# Tuning an antibody against a gamma-butyrobetaine hydroxylase-like domain

The starting design is an antibody Fv modelled against a gamma-butyrobetaine hydroxylase-like N-terminal domain-containing protein from Burkholderiaceae.

Target sequence: MNVPDSVAIDAVSGTLSMRWPDGSAAQLPSAGLRAACLCAGCRKLKLDGLWSLSRADVKLLDARPTGYGLQLVFDDGHERGIFPWVYLERMAKGELD

Starting design: VH: QVQLVQSGAEVKKPGSSVKVSCKASGYTSDLAFDSWVRQAPGQGLEYLGYIEPMFDSTNYNEKFKGRVTITADKSTSTAYMELSSLRSEDTAVYYCARLEIDDGGDPTTFVWGQGTMVTVSS VL: DVVMTQSPLSLPVTLGQPASISCRSSQSHLSTVSEPDENWFQQRPGQSPRRLIYKVSNRDSGVPDRFSGSGSGTDFTLKISRVEAEDVGVYYCMQILNDEFTFGQGTKLEIK

Computed backbone of the complex, before any changes:
Amino acid sequence: MNVPDSVAIDAVSGTLSMRWPDGSAAQLPSAGLRAACLCAGCRKLKLDGLWSLSRADVKLLDARPTGYGLQLVFDDGHERGIFPWVYLERMAKGELD
Amino acid sequence: QVQLVQSGAEVKKPGSSVKVSCKASGYTSDLAFDSWVRQAPGQGLEYLGYIEPMFDSTNYNEKFKGRVTITADKSTSTAYMELSSLRSEDTAVYYCARLEIDDGGDPTTFVWGQGTMVTVSS
Amino acid sequence: DVVMTQSPLSLPVTLGQPASISCRSSQSHLSTVSEPDENWFQQRPGQSPRRLIYKVSNRDSGVPDRFSGSGSGTDFTLKISRVEAEDVGVYYCMQILNDEFTFGQGTKLEIK
């Protein structure tokens, strides 16, 4: 399990659906993805204790592939940051901390 | 500006191991991949693997059949590559190279260390 | 399992003339979610490699504008509009795809 062989967004819920070559799959909710953003701005706010979720009902609008991971675009206007393939995999497995 | 400084040249016997260090200066908060690439005398570049220090995530070229181990020490900003069960064909210059990706997804930085010559001979 | 194939492998060029190096990927990125990042590196004699081009056509900082990259799909090209003596060295294409770095064989550019 490294790079998914398919990625899709449920247009209604904004849930990110992923499937890997070994047959494993996961669905990640938009608000969870938004809270997990690793961009410099979000990291700084979290380190400073100032980060807050923009909206509880934030939706994922787009997932733009790169060679390194996905750039996720949210309906609160946030599109900065890359979610590396390994980060997405760990989120799918519930192995983040 | 990131700069990578590697440990010095090594002479090793077949069957032994080598561990090369790569210290980064000019720390960044961007996503980074610390990769390792080697070049045998007169030959091209051969990818060995990388570590992504934020997650301690590694990727290895399968060609090396588990002989390579890449680690990082975040407290010293140093990555390490260890190659075991050395053979004469492992004689090469070993480079570390750092790829940094900005928040927009652009690979804004790709810098190389000075290289470490590893000679495997009896 | 991706192979990057460069052509030519040896490129003697007259000073001031153009040079062109091709690189072909054995696998289309359309078979994976990951988008390929196509790069070109220059290695001058006795030096570490230096990135010239990233994402097919973007010049890295400090790279002269006589270097340009182009291509799409599986076919990529590095061009030098007017070769200078300092351009002597080996040029590598490299693709980042599926968290793997894959180098071409290298093209040795020499002044004839």

All structures and binding effects here are computed, not measured. Residues are numbered sequentially along each chain.

The heavy chain sets Phe55 of CDR-H2 against a hydrophobic patch formed by target Leu38, Pro84, Val86 and Tyr87, while Asp103 of its CDR-H3 pairs with target Arg80. Light-chain Val33, in CDR-L1, nestles between the target's N-terminal segment and Trp85. Both chains surround target Tyr68. This design is the first running best, and each variant is built on the running best of the moment and compared with it.

## 1. Heavy-chain G104L

G104L in CDR-H3 makes the antibody bind better in the prediction. Glycine only grazes target Gln71 and Arg80, whereas leucine rests against Arg80, plausibly using the arginine's hydrocarbon stem. Elsewhere, heavy-chain Asp30 gains a salt bridge to target Arg43, and light-chain Glu35 loses a backbone hydrogen bond to target Gly67. The mutation is carried forward.

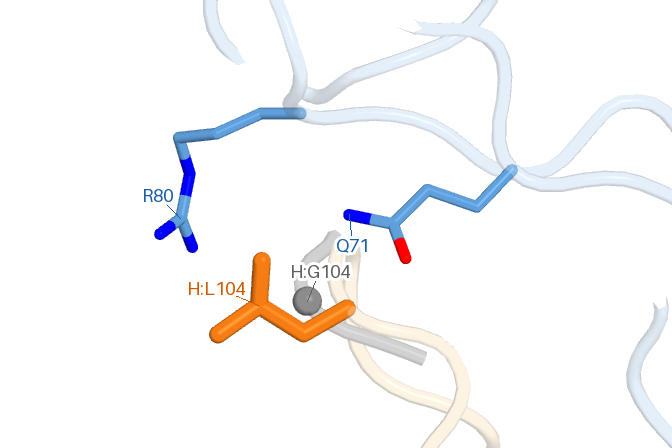
Heavy-chain G104L beside target Gln71 and Arg80, with the old side chain gray, the new one orange and target residues blue. Only one of the repeated predictions is pictured each time, with dashes for its possible hydrogen bonds; the text goes by what most predictions agree on, which may be fewer bonds.

## 2. Heavy-chain D103G

Predicted binding under D103G is severely impaired. In this CDR-H3, the aspartate lies against target Cys39 and Arg80, hydrogen-bonds to the Ala40 backbone and forms a salt bridge with Arg80. Glycine retains only the backbone bond to target Gly81, and heavy-chain Leu104 also slips off Arg80. The aspartate may hold this leucine-bearing loop in place, and it stays.

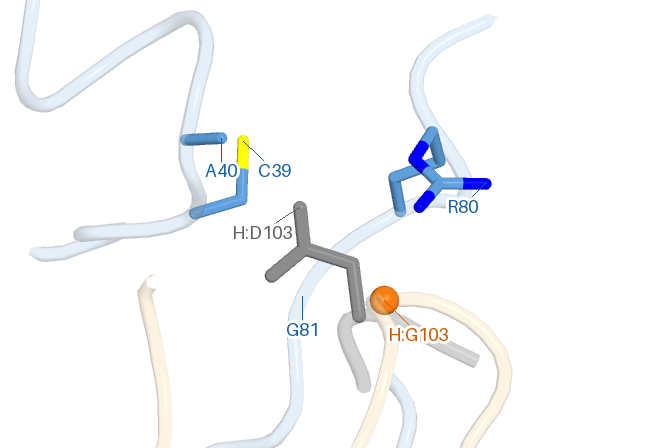
Heavy-chain D103G with target Cys39, Ala40, Arg80 and Gly81.

## 3. Heavy-chain M54L

Think of M54L in CDR-H2 as a predicted downgrade to binding. Methionine brushes target Leu38 and Arg43. Leucine settles against Arg43, but that arginine loses its salt bridge to heavy-chain Asp30. Trading a charge pair for a nonpolar contact may be a poor exchange, and methionine is retained.

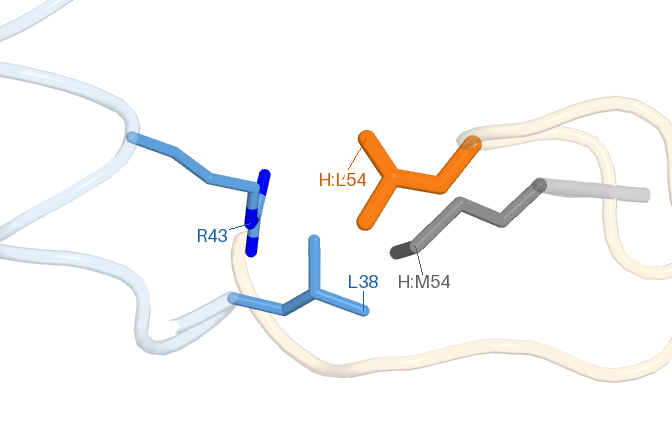
Heavy-chain M54L near target Leu38 and Arg43.

## 4. Light-chain V33I

Against the running best, V33I keeps computed affinity about level. Valine fits among target Pro4, Ser6, Val7 and Trp85, with a backbone hydrogen bond to Pro4. Isoleucine gives up that bond and Ser6 but reaches target Pro65. Its similar branched, nonpolar shape probably explains the tolerance. With no clear gain, valine stays.

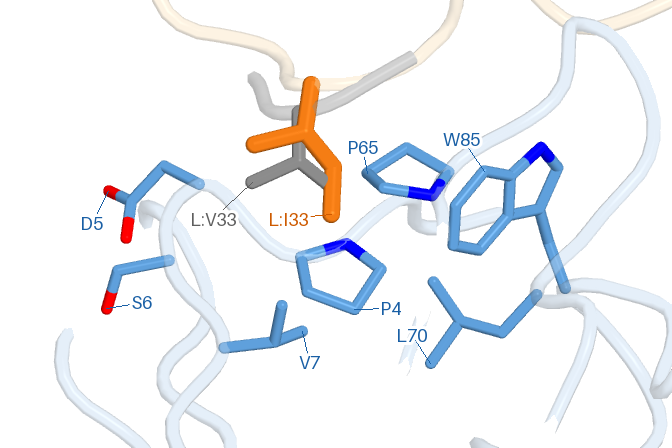
Light-chain V33I among target Pro4, Ser6, Val7, Pro65 and Trp85.

## 5. Heavy-chain D103Y

Should the binder carry D103Y, its affinity is expected to fall sharply. Tyrosine still leans on target Arg80, but the salt bridge and the hydrogen bonds to target Ala40 and Gly81 disappear. A bulky neutral ring apparently cannot fill the role of the compact carboxylate. The variant is dropped.

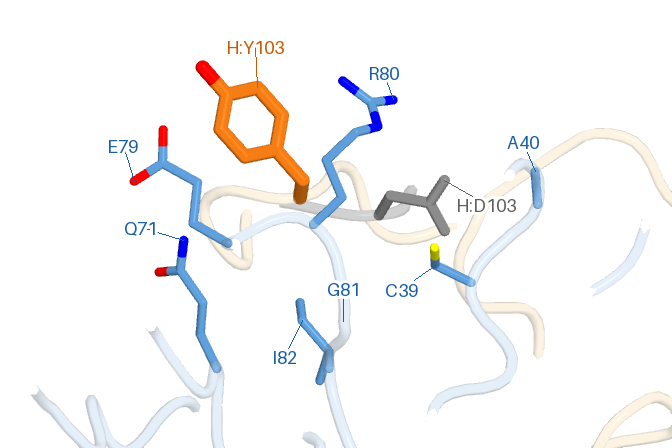
Heavy-chain D103Y with target Cys39, Ala40, Arg80 and Gly81.

## 6. Light-chain V33R

The V33R variant is predicted to bind far worse. Arginine leaves valine's niche by target Pro4 and Trp85, forming a salt bridge with target Asp62 and a hydrogen bond to the Ala63 backbone. The antibody shifts, and heavy-chain Phe55 loses target Pro84 and Val86. A long, charged side chain seems ill-suited to the niche, and valine remains.

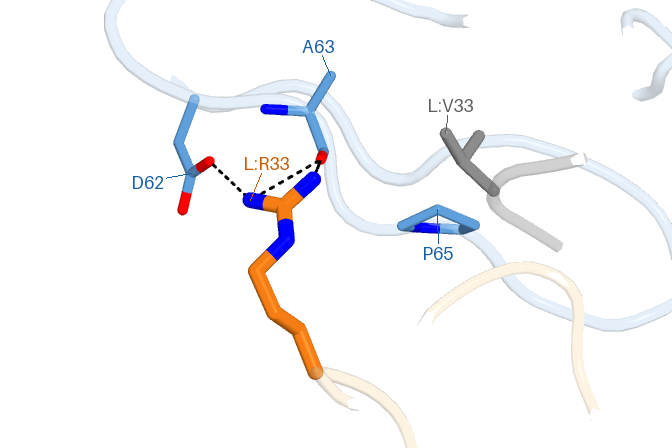
Light-chain V33R near target Asp62, Ala63 and Pro65, with the old binder laid onto the new pose.

## 7. Light-chain S34L

S34L makes the modelled antibody bind worse. Serine sits against target Trp85, while leucine contacts target Val3 instead. Light-chain Thr32 loses Val3, and light-chain Val33 loses its hold on target Pro4. The larger side chain seems to displace its CDR-L1 neighbours, and it is not kept.

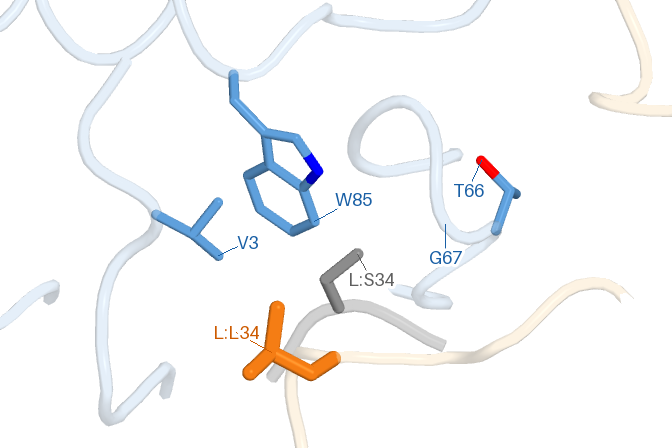
Light-chain S34L with target Val3, Thr66, Gly67 and Trp85.

## 8. Light-chain T32S

Computed binding under T32S is impaired. Threonine rests on target Val3, whereas serine only skims target Val3, Pro4 and Asp5. Both carry a hydroxyl, so the missing methyl group is the likely cause. Threonine stays.

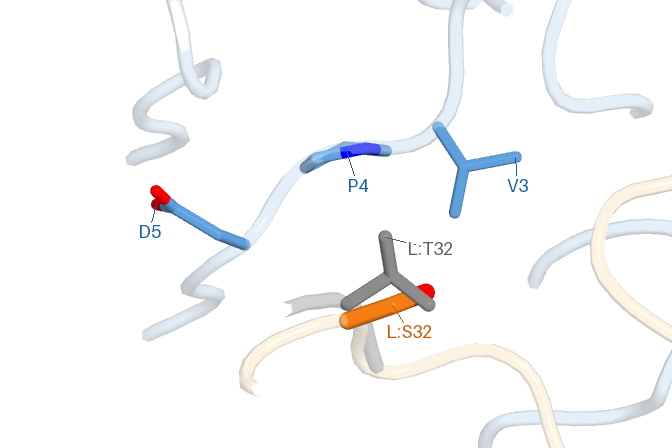
Light-chain T32S beside target Val3, Pro4 and Asp5.

## 9. Heavy-chain S29I

Think of S29I in CDR-H1 as a step down in predicted binding. Neither residue holds a steady contact with the target in this background, so local contacts do not explain the result. Farther away, heavy-chain Phe55 loses target Pro84 and Val86, which suggests an indirect effect. Serine is retained.

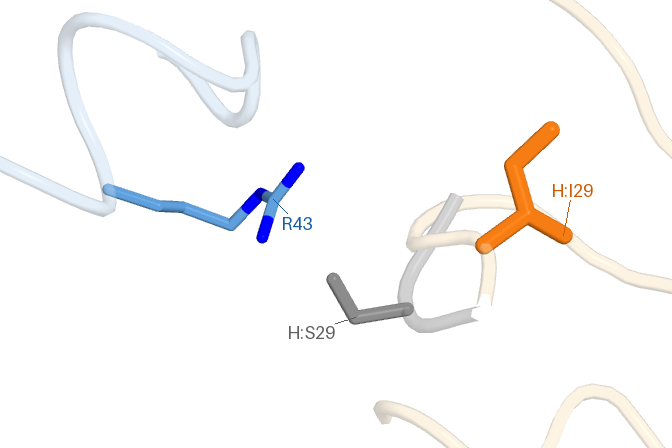
Heavy-chain S29I and target Arg43.

## 10. Heavy-chain D103F and light-chain V33T

Relative to the running best, D103F with V33T greatly lowers predicted affinity. Phenylalanine touches target Arg80 but loses the aspartate's polar bonds, and the antibody shifts on the target. Threonine, close to valine in shape, keeps target Pro4, Ser6, Val7 and Trp85. The contacts point toward D103F, though this variant cannot separate the mutations. Neither is kept.

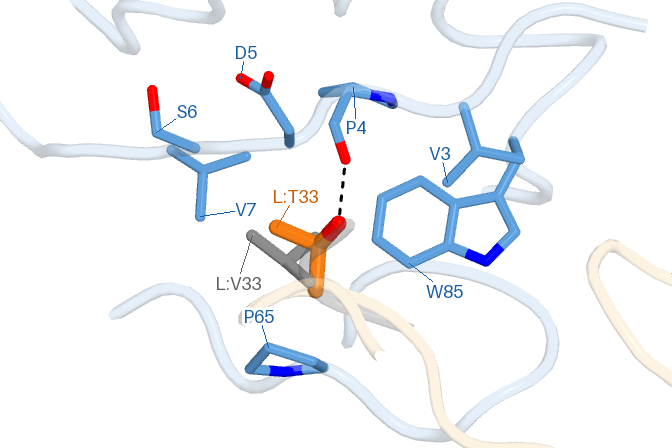
Light-chain V33T among target Pro4, Ser6, Val7 and Trp85.

## 11. Light-chain E35R

Should the binder carry E35R in CDR-L1, its affinity is expected to hold roughly steady. Glutamate bonds to target Thr66 backbone to backbone, while arginine only grazes target Pro65, Thr66 and Gly67. Tolerance of a charge reversal suggests that side-chain charge matters little here. The running best is unchanged.

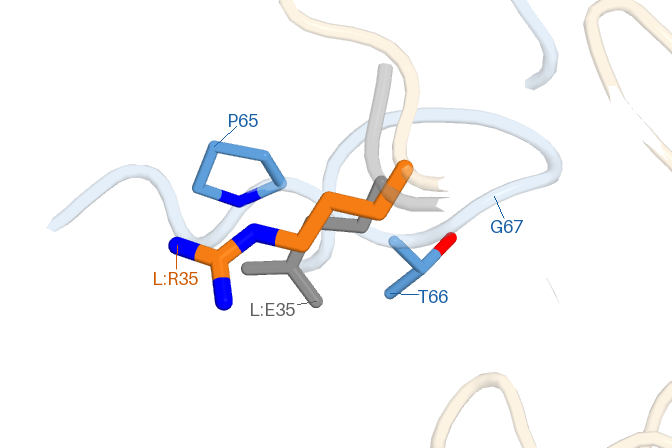
Light-chain E35R alongside target Pro65, Thr66 and Gly67.

## 12. Heavy-chain E52M and L104G

The variant combining E52M and L104G is predicted to bind better. In CDR-H2, Glu52 has no steady target contact, whereas methionine reaches target Pro84 in the hydrophobic patch. L104G undoes the first mutation and gives up its contact with target Arg80.

Meanwhile, the backbone of heavy-chain Gly105 gains a hydrogen bond to target Tyr68, and light-chain Ser34 and Glu35 gain bonds to the backbone of target Thr66 and Gly67. Better nonpolar coverage, a freer CDR-H3 or both could be responsible. Both mutations are carried forward.

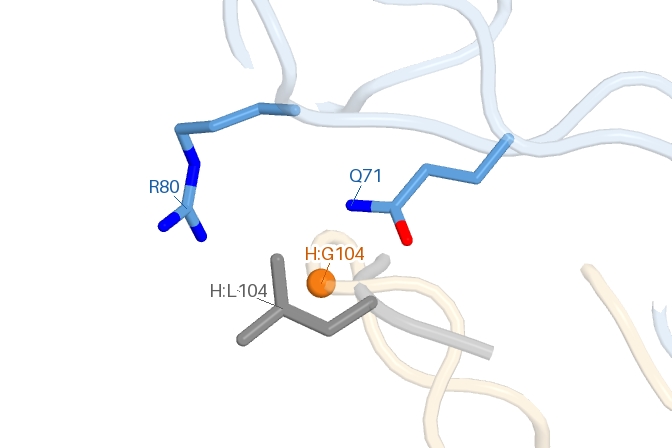
Heavy-chain L104G beside target Gln71 and Arg80.

## 13. Heavy-chain D103Y and light-chain E35H

Together, D103Y and E35H make the antibody a worse binder in the prediction. Tyrosine exchanges the aspartate's contacts with target Cys39, Ala40 and Gly81 for Gln71, Arg80 and Ile82. Histidine loses the backbone bonds to target Thr66 and Gly67, and light-chain Val33 lets go of target Pro4. Either mutation could carry the cost, and both are dropped.

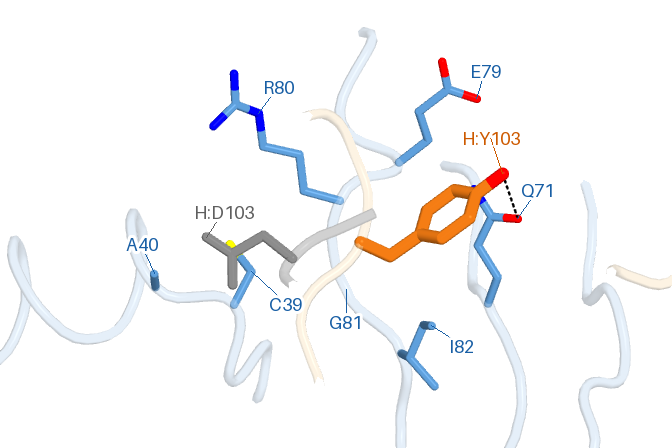
Heavy-chain D103Y with target Cys39, Ala40, Gln71, Arg80 and Ile82.

## 14. Heavy-chain F55Y

Modelled binding under F55Y is badly impaired. Tyrosine keeps phenylalanine's contacts with target Leu38, Pro84, Tyr87 and Arg90 but loses Val86. Heavy-chain Asp103 also loses target Cys39 and Gly81. The local change looks modest for so large a drop, though placing a hydroxyl against a hydrophobic patch may be costly. Phenylalanine stays.

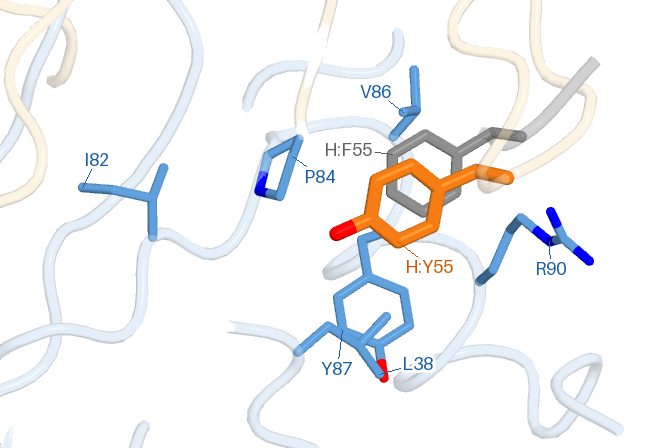
Heavy-chain F55Y among target Leu38, Pro84, Val86, Tyr87 and Arg90.

## 15. Light-chain V33W

Think of V33W as a downgrade to computed binding. Tryptophan touches target Val7 and Pro65 but forfeits valine's contacts with Pro4, Asp5, Ser6 and Trp85. Given the tolerance for isoleucine, the niche appears to limit size as well as favor nonpolar groups. The variant is set aside.

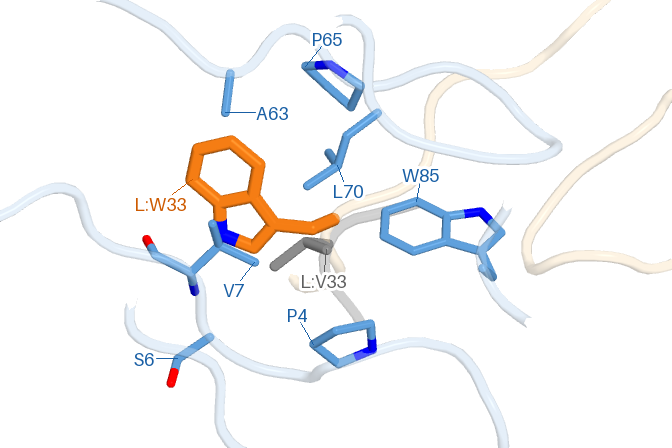
Light-chain V33W with target Pro4, Ser6, Val7, Pro65 and Trp85.

## 16. Heavy-chain D103G

With the running best as the baseline, D103G raises predicted affinity. Glycine gives up the aspartate's contacts with target Cys39, Ala40 and Gly81 and merely brushes Arg80. However, heavy-chain Gly104 gains a backbone hydrogen bond to Arg80, and heavy-chain Leu31 and Leu99 pick up target Leu38 and Tyr68, respectively.

The same mutation fares far worse in variant 2, where heavy-chain Glu52 and Leu104 are present and the aspartate forms a salt bridge. Here that bridge is already absent, so there may be less to lose, and consecutive glycines may let the backbone approach the target. The mutation is kept.

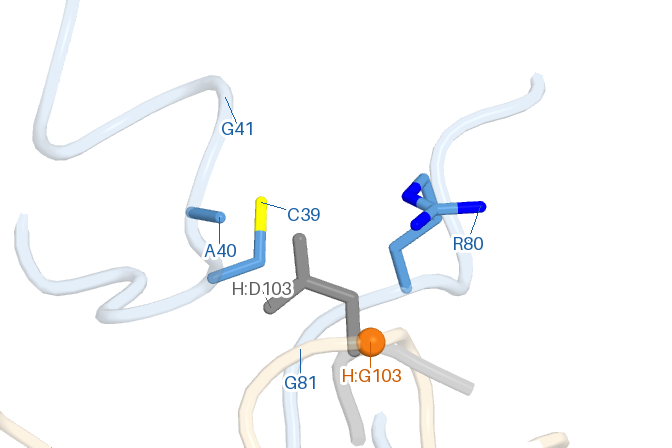
Heavy-chain D103G near target Cys39, Ala40, Arg80 and Gly81.

## The resulting design

Variant 16 is the overall best and is predicted to bind far better than the start, with a confidently modelled interface. Its net mutations are heavy-chain E52M and D103G.

Final design: VH: QVQLVQSGAEVKKPGSSVKVSCKASGYTSDLAFDSWVRQAPGQGLEYLGYIMPMFDSTNYNEKFKGRVTITADKSTSTAYMELSSLRSEDTAVYYCARLEIDGGGDPTTFVWGQGTMVTVSS VL: DVVMTQSPLSLPVTLGQPASISCRSSQSHLSTVSEPDENWFQQRPGQSPRRLIYKVSNRDSGVPDRFSGSGSGTDFTLKISRVEAEDVGVYYCMQILNDEFTFGQGTKLEIK

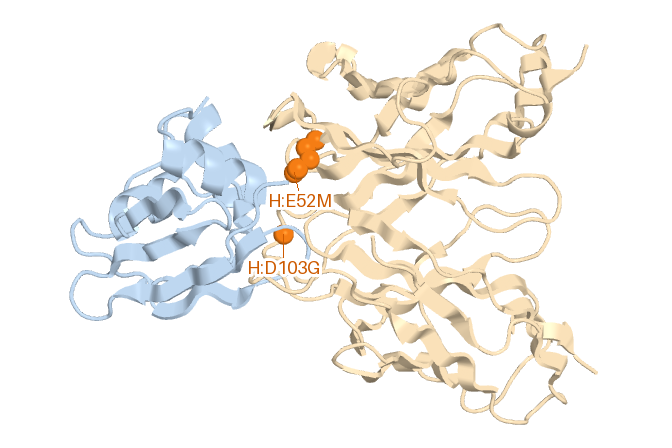
The whole final complex, with the target pale blue, the binder pale orange and side chains that differ from the start as orange spheres.

## What this target wants from a binder

The predictions favor nonpolar cover for target Leu38, Pro84, Val86 and Tyr87. That means phenylalanine rather than tyrosine at heavy-chain 55 and methionine rather than leucine at 54. Heavy-chain Met52 suits this patch too, although it is never tested alone.

On the light chain, they favor a compact, branched hydrophobe at 33, threonine at 32 and a small serine at 34, facing the target's N-terminal segment and Trp85. Arginine or tryptophan at 33 and leucine at 34 are best avoided, while 35 tolerates either charge. Target Tyr68 remains surrounded by heavy-chain Phe33, Leu99 and Ile101 and light-chain Asp37 and Ile96, none of which is varied.

Near target Ala40 and Arg80, the preference depends on context. Heavy-chain 103 favors aspartate alongside Glu52 and Leu104, but glycine alongside Met52 and Gly104, and every variant with an aromatic ring at 103 fares worse. The best predicted binding comes with a glycine-rich CDR-H3 that meets these target loops through backbone hydrogen bonds.